# A nanobody against a bacterial DNA ligase

The starting design was a 116-residue nanobody, modelled against a bacterial DNA ligase sequence that may represent a single domain.

Target: MFTGLPPIVINAEEIDSPFAGKTVVLTGSLSQMSRDDAKARLVELGAKVAGSVSKKTDLVIAGEAAGSKLAKAQELGIEVIDEAEMLRLLGS

Starting design: QVQLQESGGGLVQPGGSLRLSCAASGDISRIYIMGWYRQSPGKQRELVATISRLGSTLHVYSVKGRFTISRENAKNAWYLQMNSLKPEDTGVYYCHAFLGIRRHSWGQGTQVTVSS

Predicted structure:
Amino acid sequence: MFTGLPPIVINAEEIDSPFAGKTVVLTGSLSQMSRDDAKARLVELGAKVAGSVSKKTDLVIAGEAAGSKLAKAQELGIEVIDEAEMLRLLGS
Amino acid sequence: QVQLQESGGGLVQPGGSLRLSCAASGDISRIYIMGWYRQSPGKQRELVATISRLGSTLHVYSVKGRFTISRENAKNAWYLQMNSLKPEDTGVYYCHAFLGIRRHSWGQGTQVTVSS
Repeated sequence: MFTGLPPIVINAEEIDSPFAGKTVVLTGSLSQMSRDDAKARLVELGAKVAGSVSKKTDLVIAGEAAGSKLAKAQELGIEVIDEAEMLRLLGS
Repeated sequence: QVQLQESGGGLVQPGGSLRLSCAASGDISRIYIMGWYRQSPGKQRELVATISRLGSTLHVYSVKGRFTISRENAKNAWYLQMNSLKPEDTGVYYCHAFLGIRRHSWGQGTQVTVSS
């Protein structure tokens, strides 16, 4: 039927985005959208979204009931933001 | 520079529908994300829905299933189809373009009033 949108080549180093080139981990439950929706948007803005926290992680986005990934981020001194701040960055 | 102009707001009864339009001009090829925001009296402006250059849509939970963001590339236009409107949807609706860090364009807003 209808095909998808035209392909866009995204170079993370060329995207002028607060998430460009960052390795980001999502944890916990988001109140405004699913984690899958947030992940897709972050990837489109140049982020690499990882499933686990490591020393390579640049940013953790923590929703409600965040568990061991949040604790790991705090142990490693990784920047943590909440959903409200993520939404502000997506809209600003 | 990107300039945005909203239209399609108005007064509607609960359960009704409206379609908002956002016409864009200028260097629209540089837009990464288009979005709709709303501001209710006494509240901060809040996200409603976005659509990316790839066509991926995101709707916040409070409107998911009732509102649909879309675009028409041939007209350089974006839309917000609003169905099953509730009084809580009352507010000024703004079209927003994200072009990069600290590079944003906003329309002037269009009033949506849902009242019996």

All structures and effects were computed, not measured. Numbering runs sequentially along each chain, without an antibody scheme.

The binder's CDR2 lay along the target helix bearing Arg41 and Glu44, while CDR3 met the target's Asp16–Pro18 loop, Leu45 and C-terminus. In CDR1, Tyr32 rested on target Ile15, and Ile33 on target Arg41 and Leu45. Framework Val60 and Tyr61 lay against the target's Ser31–Ser34 loop, and Lys64 formed a salt bridge with target Asp37.

Each mutant carried a single swap in the binder and was compared with the working design, the best one up to that point.

## CDR2 and CDR3 on the helix and loop

The swap p.Ser52Gly was flagged as probably neutral for predicted affinity. Ser52 had hydrogen-bonded to target Glu44, whereas glycine only grazed Glu44 and Arg41. Binder His96 also lost its bond to the target Gly91 backbone. Neither bond seemed essential, but the working design kept serine.

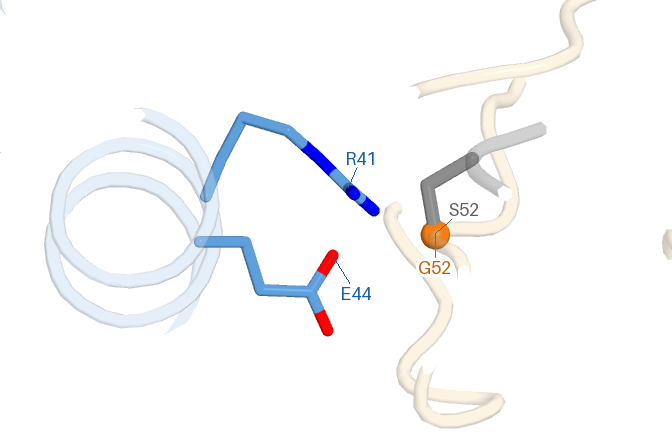
The p.Ser52Gly swap beside target Arg41 and Glu44, with the old side chain gray, the new one orange and target residues blue. Each close-up shows one of several predicted models, with close polar atoms joined by dashes; the text follows the consensus of the predictions, so the two can differ.

For the p.Thr50Ser mutant, predicted binding strength grew. Both hydroxyl side chains hydrogen-bonded to target Arg41, and binder Leu54 now packed against target Ile10. Shedding a methyl group may have let CDR2 settle closer. Ser50 entered the working design.

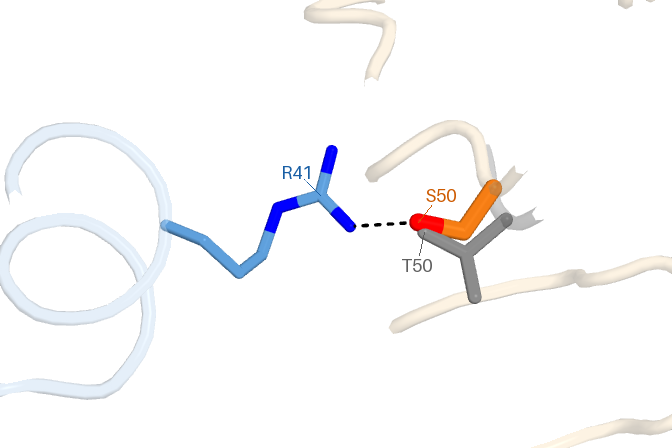
The p.Thr50Ser swap next to target Arg41.

The p.Ile101Tyr mutant was expected to bind far more weakly than the working design. In CDR3, Ile101 had lain against the target's Asp16–Pro18 loop, bonded backbone to backbone with Asp16. Tyrosine gave no reliable pose, perhaps because its ring crowded that close approach, and was dropped.

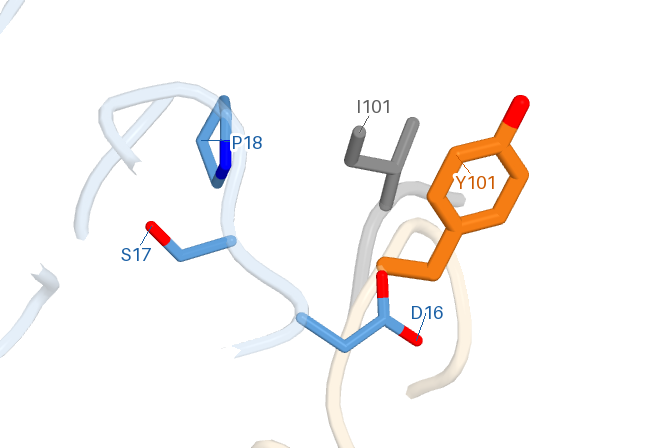
The p.Ile101Tyr swap with target Asp16, Ser17 and Pro18.

The computed binding outcome for p.Phe98Ile was a large loss. Phe98 had rested on target Leu45, and with isoleucine the complex could not be placed with confidence. A shorter, branched side chain probably could not cover this hydrophobic patch as the ring did. Phenylalanine stayed.

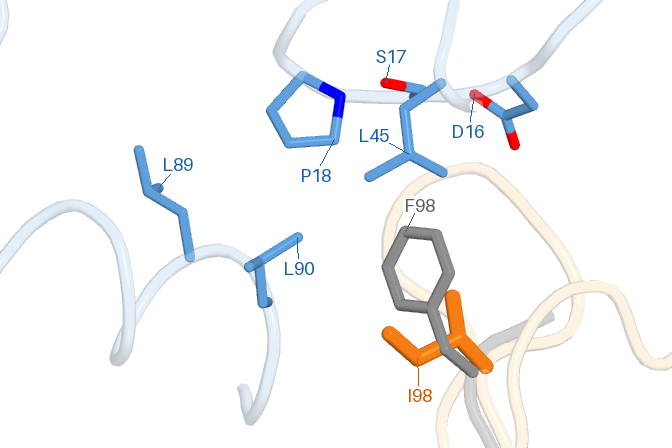
The p.Phe98Ile mutant laid onto the earlier pose, near target Pro18, Leu45 and Leu90.

## The CDR2 turn and CDR1

The prediction for p.Leu54Arg was favorable. Leu54 had packed against target Ile8 and Ile10; arginine lay against Pro7 instead, and binder Ile101 regained a backbone hydrogen bond to target Asp16. Arginine's long stem can pack while its charge stays exposed, possibly suiting the nearby acidic Glu44, though no salt bridge appeared. Arg54 was carried forward.

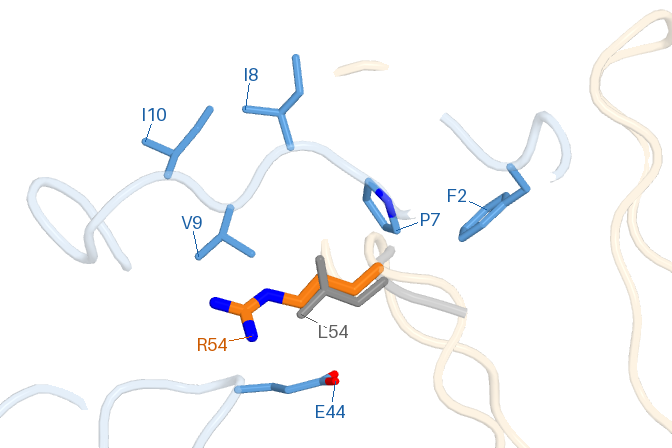
The p.Leu54Arg swap among target Pro7, Ile8, Ile10 and Glu44.

Within the binder, p.Ser52Tyr sharply decreased predicted affinity. Serine had bonded to target Glu44, but the mutant had no dependable pose. Since glycine had been tolerated, added bulk was a likelier cause than the missing bond. The swap was discarded.

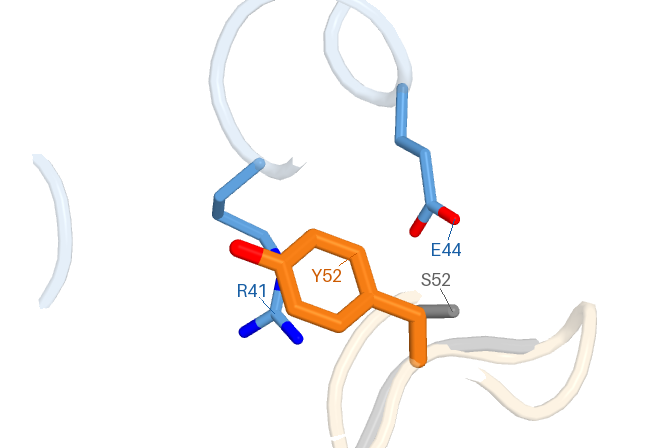
The p.Ser52Tyr mutant laid onto the earlier pose, beside target Arg41 and Glu44.

The swap p.Arg54Gly was flagged for a large predicted affinity loss. Glycine scarcely reached target Pro7, where arginine had packed, and binder Leu58 lost contact with target Asp37. Removing the side chain may have both cost packing and loosened the turn. Arg54 remained.

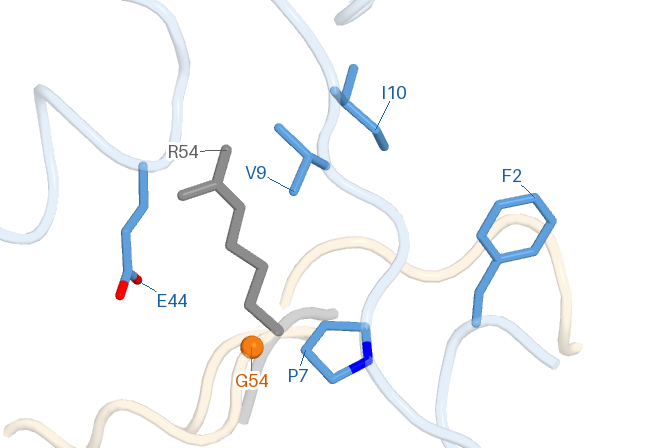
The p.Arg54Gly swap near target Pro7, Ile10 and Glu44.

For the p.Tyr32Arg mutant, modelled binding strength shrank greatly. Tyr32 in CDR1 had packed against target Ile15 and hydrogen-bonded to the Asp16 backbone. Arginine kept only the Ile15 contact, and binder Leu58 again left target Asp37. A flexible, charged chain seemed a poor substitute for the rigid ring, which was retained.

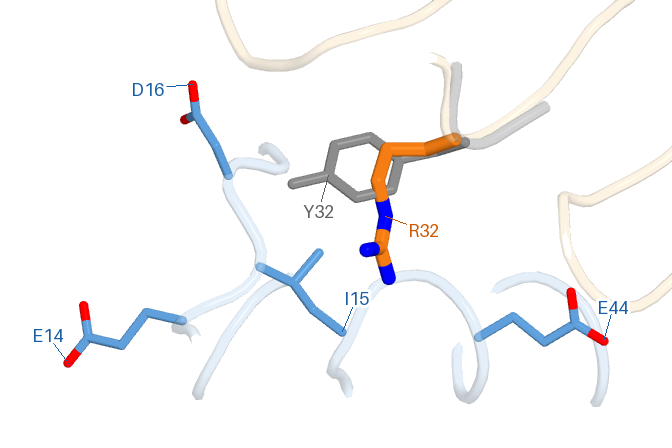
The p.Tyr32Arg swap with target Glu14, Ile15 and Asp16.

## CDR3 near Asp16

The p.Arg103Ile mutant was expected to bind much more weakly and was set aside. Arg103 had only brushed target Asp16, yet isoleucine left no credible pose. The contacts did not explain this; attraction to the acidic loop or support for CDR3's shape may have mattered.

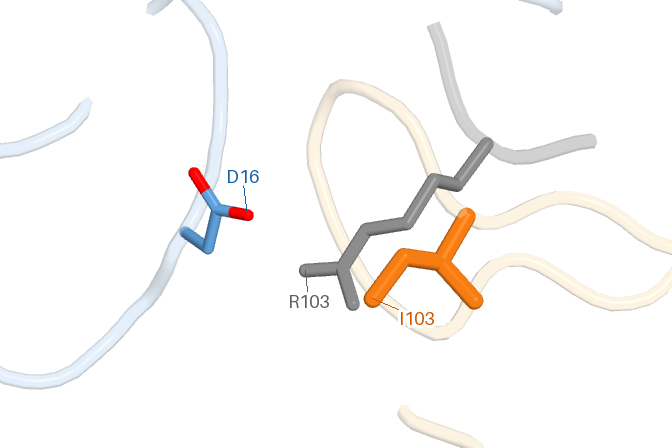
The p.Arg103Ile swap near target Asp16.

The predicted binding outcome for p.Ile101Lys was a loss. The pose shifted, with lysine pairing its backbone with target Ile15 instead of Asp16 and giving up isoleucine's packing along the loop. Binder Arg53 and Phe98 picked up target Ile8 and Ile15, respectively, while Leu58 and Val60 lost target Asp37 and Gln32. Lysine was perhaps too long for the site, and was not kept.

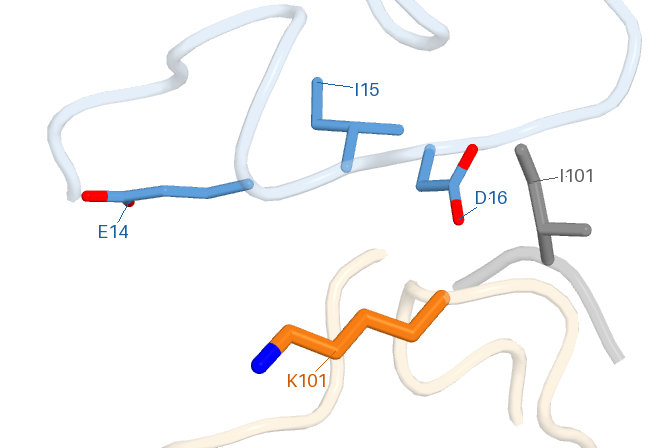
The p.Ile101Lys swap with target Glu14, Ile15 and Asp16, the old binder laid onto the new pose.

## CDR2 along Arg41 and Glu44

For p.Ser56Val, the computed call on binding was favorable. Valine preserved serine's backbone hydrogen bond to target Arg41 and added packing against Glu44. Its methyl groups plausibly covered the nonpolar stem of that glutamate. Val56 joined the working design.

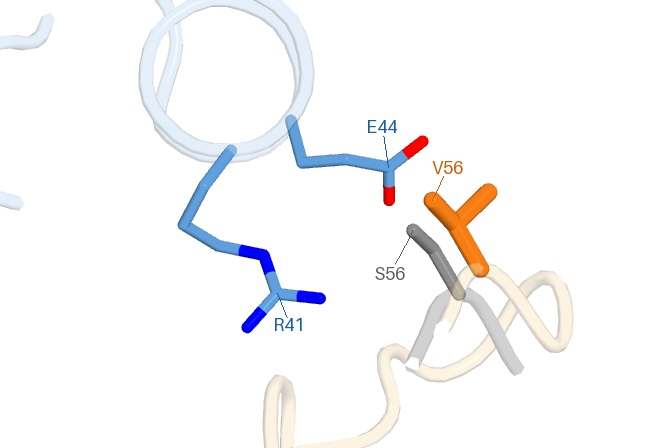
The p.Ser56Val swap beside target Arg41 and Glu44.

The p.Ser52Val swap greatly decreased the binder's predicted affinity. Serine had both bonded to and packed against target Glu44, while valine yielded no trustworthy pose. Even a modest branched side chain apparently exceeded the available room, so Ser52 stayed.

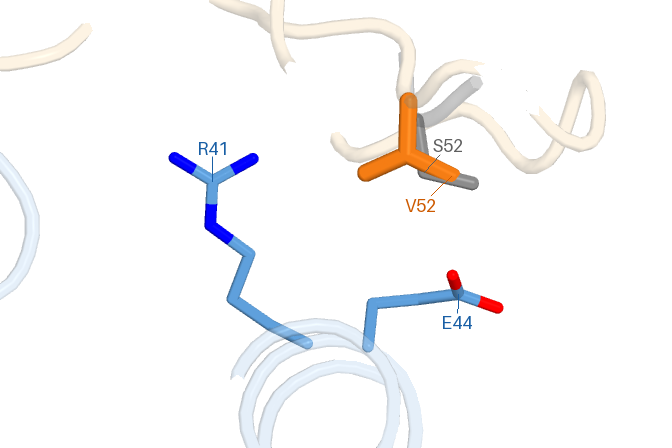
The p.Ser52Val swap beside target Arg41 and Glu44.

The swap p.Arg54Lys was flagged as making little difference to predicted affinity. Arginine had by then been resting on target Ile8, whereas lysine just skimmed Glu44. Length and positive charge seemed more important than any particular contact. The working design was unchanged.

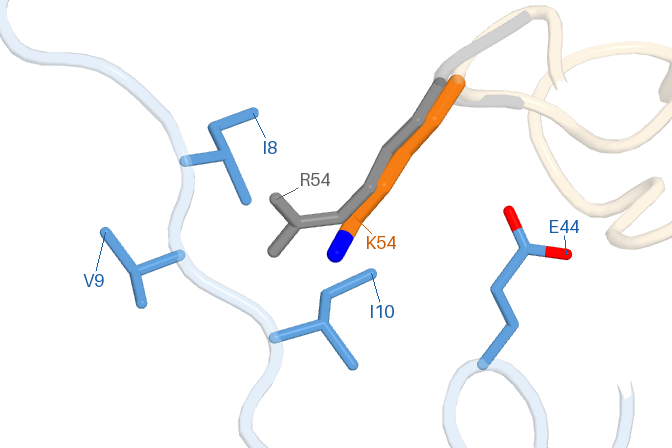
The p.Arg54Lys swap near target Ile8, Ile10 and Glu44.

For the p.Ser50Asn mutant, predicted binding strength fell steeply. Asparagine hydrogen-bonded to target Arg41 just as serine had, so the contacts offered no explanation. Serine's advantage over both threonine and asparagine suggested a cramped site, and it was kept.

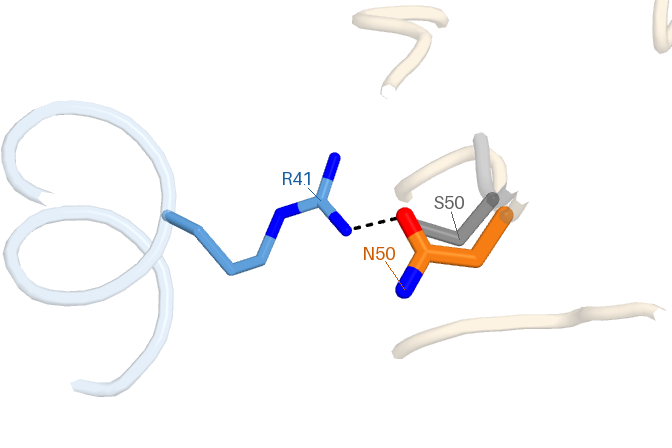
The p.Ser50Asn swap next to target Arg41.

The p.Thr57Tyr mutant was expected to bind far less tightly. Neither residue did more than graze target Arg41. Elsewhere, binder Met34 and Asn76 met target Leu5 and Gly4, respectively, and Val60 lost target Gln32. The ring may have disturbed the fit indirectly. Thr57 remained.

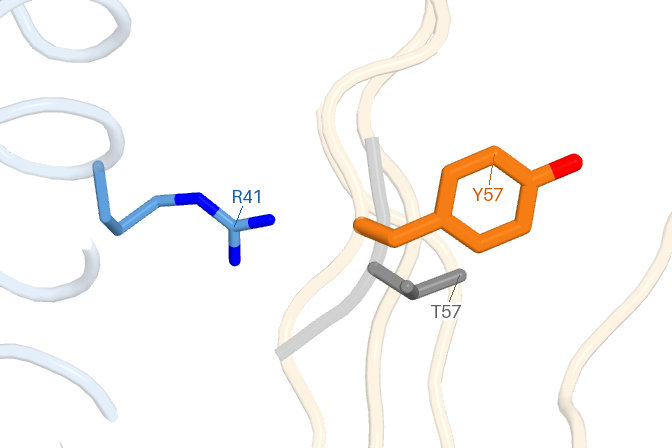
The p.Thr57Tyr swap near target Arg41.

## CDR3 and the edges of CDR2

The predicted binding outcome for p.Ile101Thr was a gain. Threonine kept isoleucine's backbone bonds to target Asp16 and its packing on Pro18, adding hydrogen bonds to Asp16 and the Ser17 backbone. Binder Phe98 gained contact with target Pro18 and Leu90, and Trp106 with target Gly91. A compact, branched side chain with a hydroxyl appeared to suit this polar loop. Thr101 was adopted.

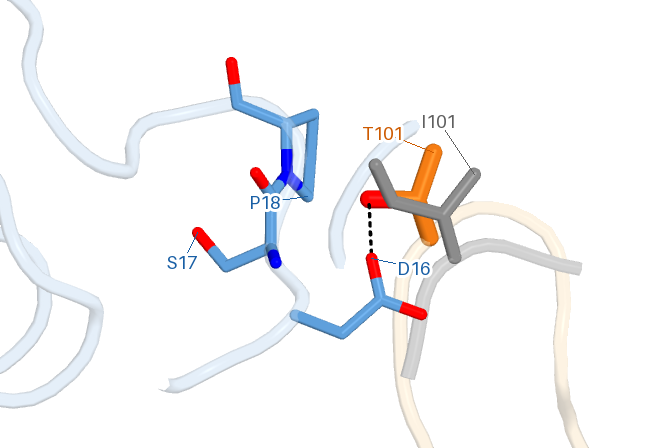
The p.Ile101Thr swap with target Asp16, Ser17 and Pro18.

Evaluated in this new background, p.Arg54Lys was predicted to be neutral. Both side chains only skirted target Glu44, consistent with a loosely placed positive charge. Arginine stayed.

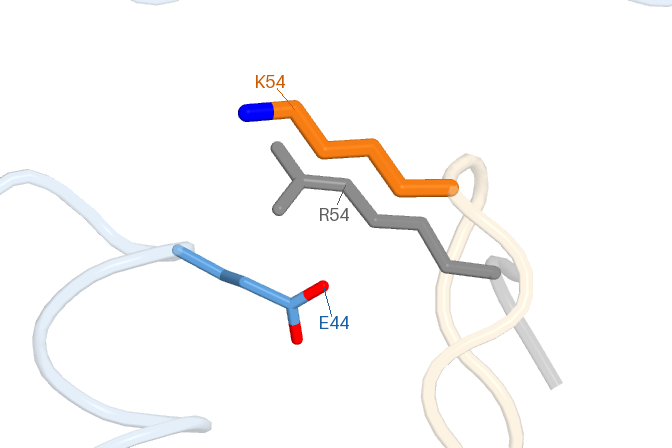
The p.Arg54Lys swap near target Glu44.

Within the binder, p.Thr57Ser left predicted affinity about the same. Both residues made only glancing contact with target Arg41. Binder Tyr61 gained a hydrogen bond to the target Met33 backbone, while Phe98 lost target Pro18. Either small residue seemed acceptable, and the working design kept threonine.

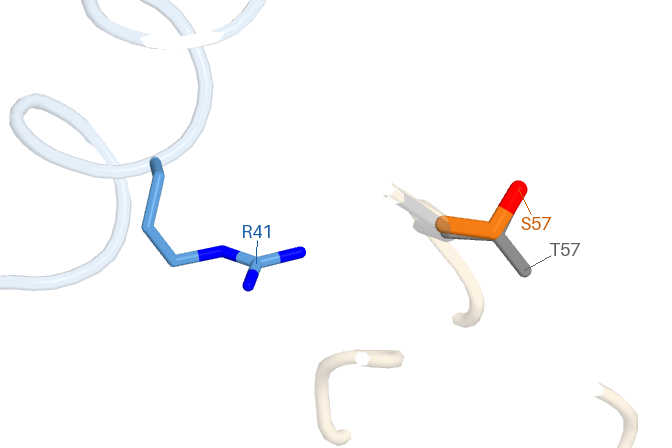
The p.Thr57Ser swap near target Arg41.

## The resulting complex

The best design combined p.Thr50Ser, p.Leu54Arg, p.Ser56Val and p.Ile101Thr. It was predicted to bind far better than the starting design, with a confidently modelled interface.

Final design: QVQLQESGGGLVQPGGSLRLSCAASGDISRIYIMGWYRQSPGKQRELVASISRRGVTLHVYSVKGRFTISRENAKNAWYLQMNSLKPEDTGVYYCHAFLGTRRHSWGQGTQVTVSS

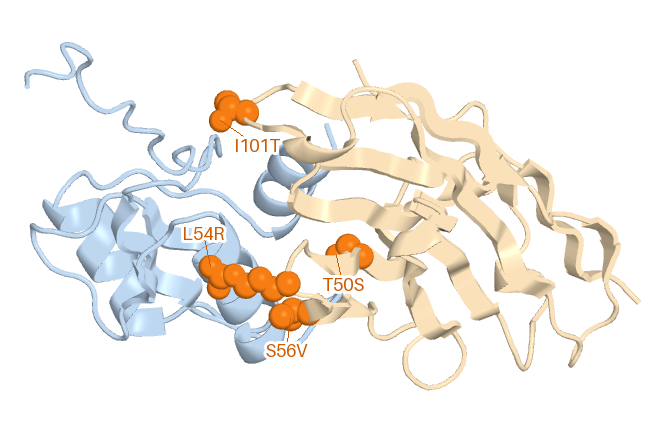
The whole final complex, with the target pale blue, the binder pale orange and side chains that differ from the start as orange spheres.

## What the target wants

Along the target's Arg41–Glu44 helix, the predictions favored small CDR2 residues in the binder: serine at 50, serine or glycine at 52, and threonine or serine at 57. Valine at 56 added packing against target Glu44. Position 54 did best with a long, positive side chain, although it held no fixed contact.

Around the target's Ile15–Pro18 loop and Leu45, they favored the binder's aromatic Tyr32 and Phe98, the compact hydroxyl-bearing Thr101, and keeping Arg103. Binder Ile33, Tyr37, Leu58, Val60, Tyr61, Lys64, His104 and Trp106 also contributed to the modelled interface but were never varied, so their preferences remained unknown.

The predictions argued against extra bulk at 50, 52 and 57, tyrosine or lysine at 101, glycine at 54, arginine at 32, and isoleucine at 98 or 103. Light contact with the target did not mean that a position could be changed freely.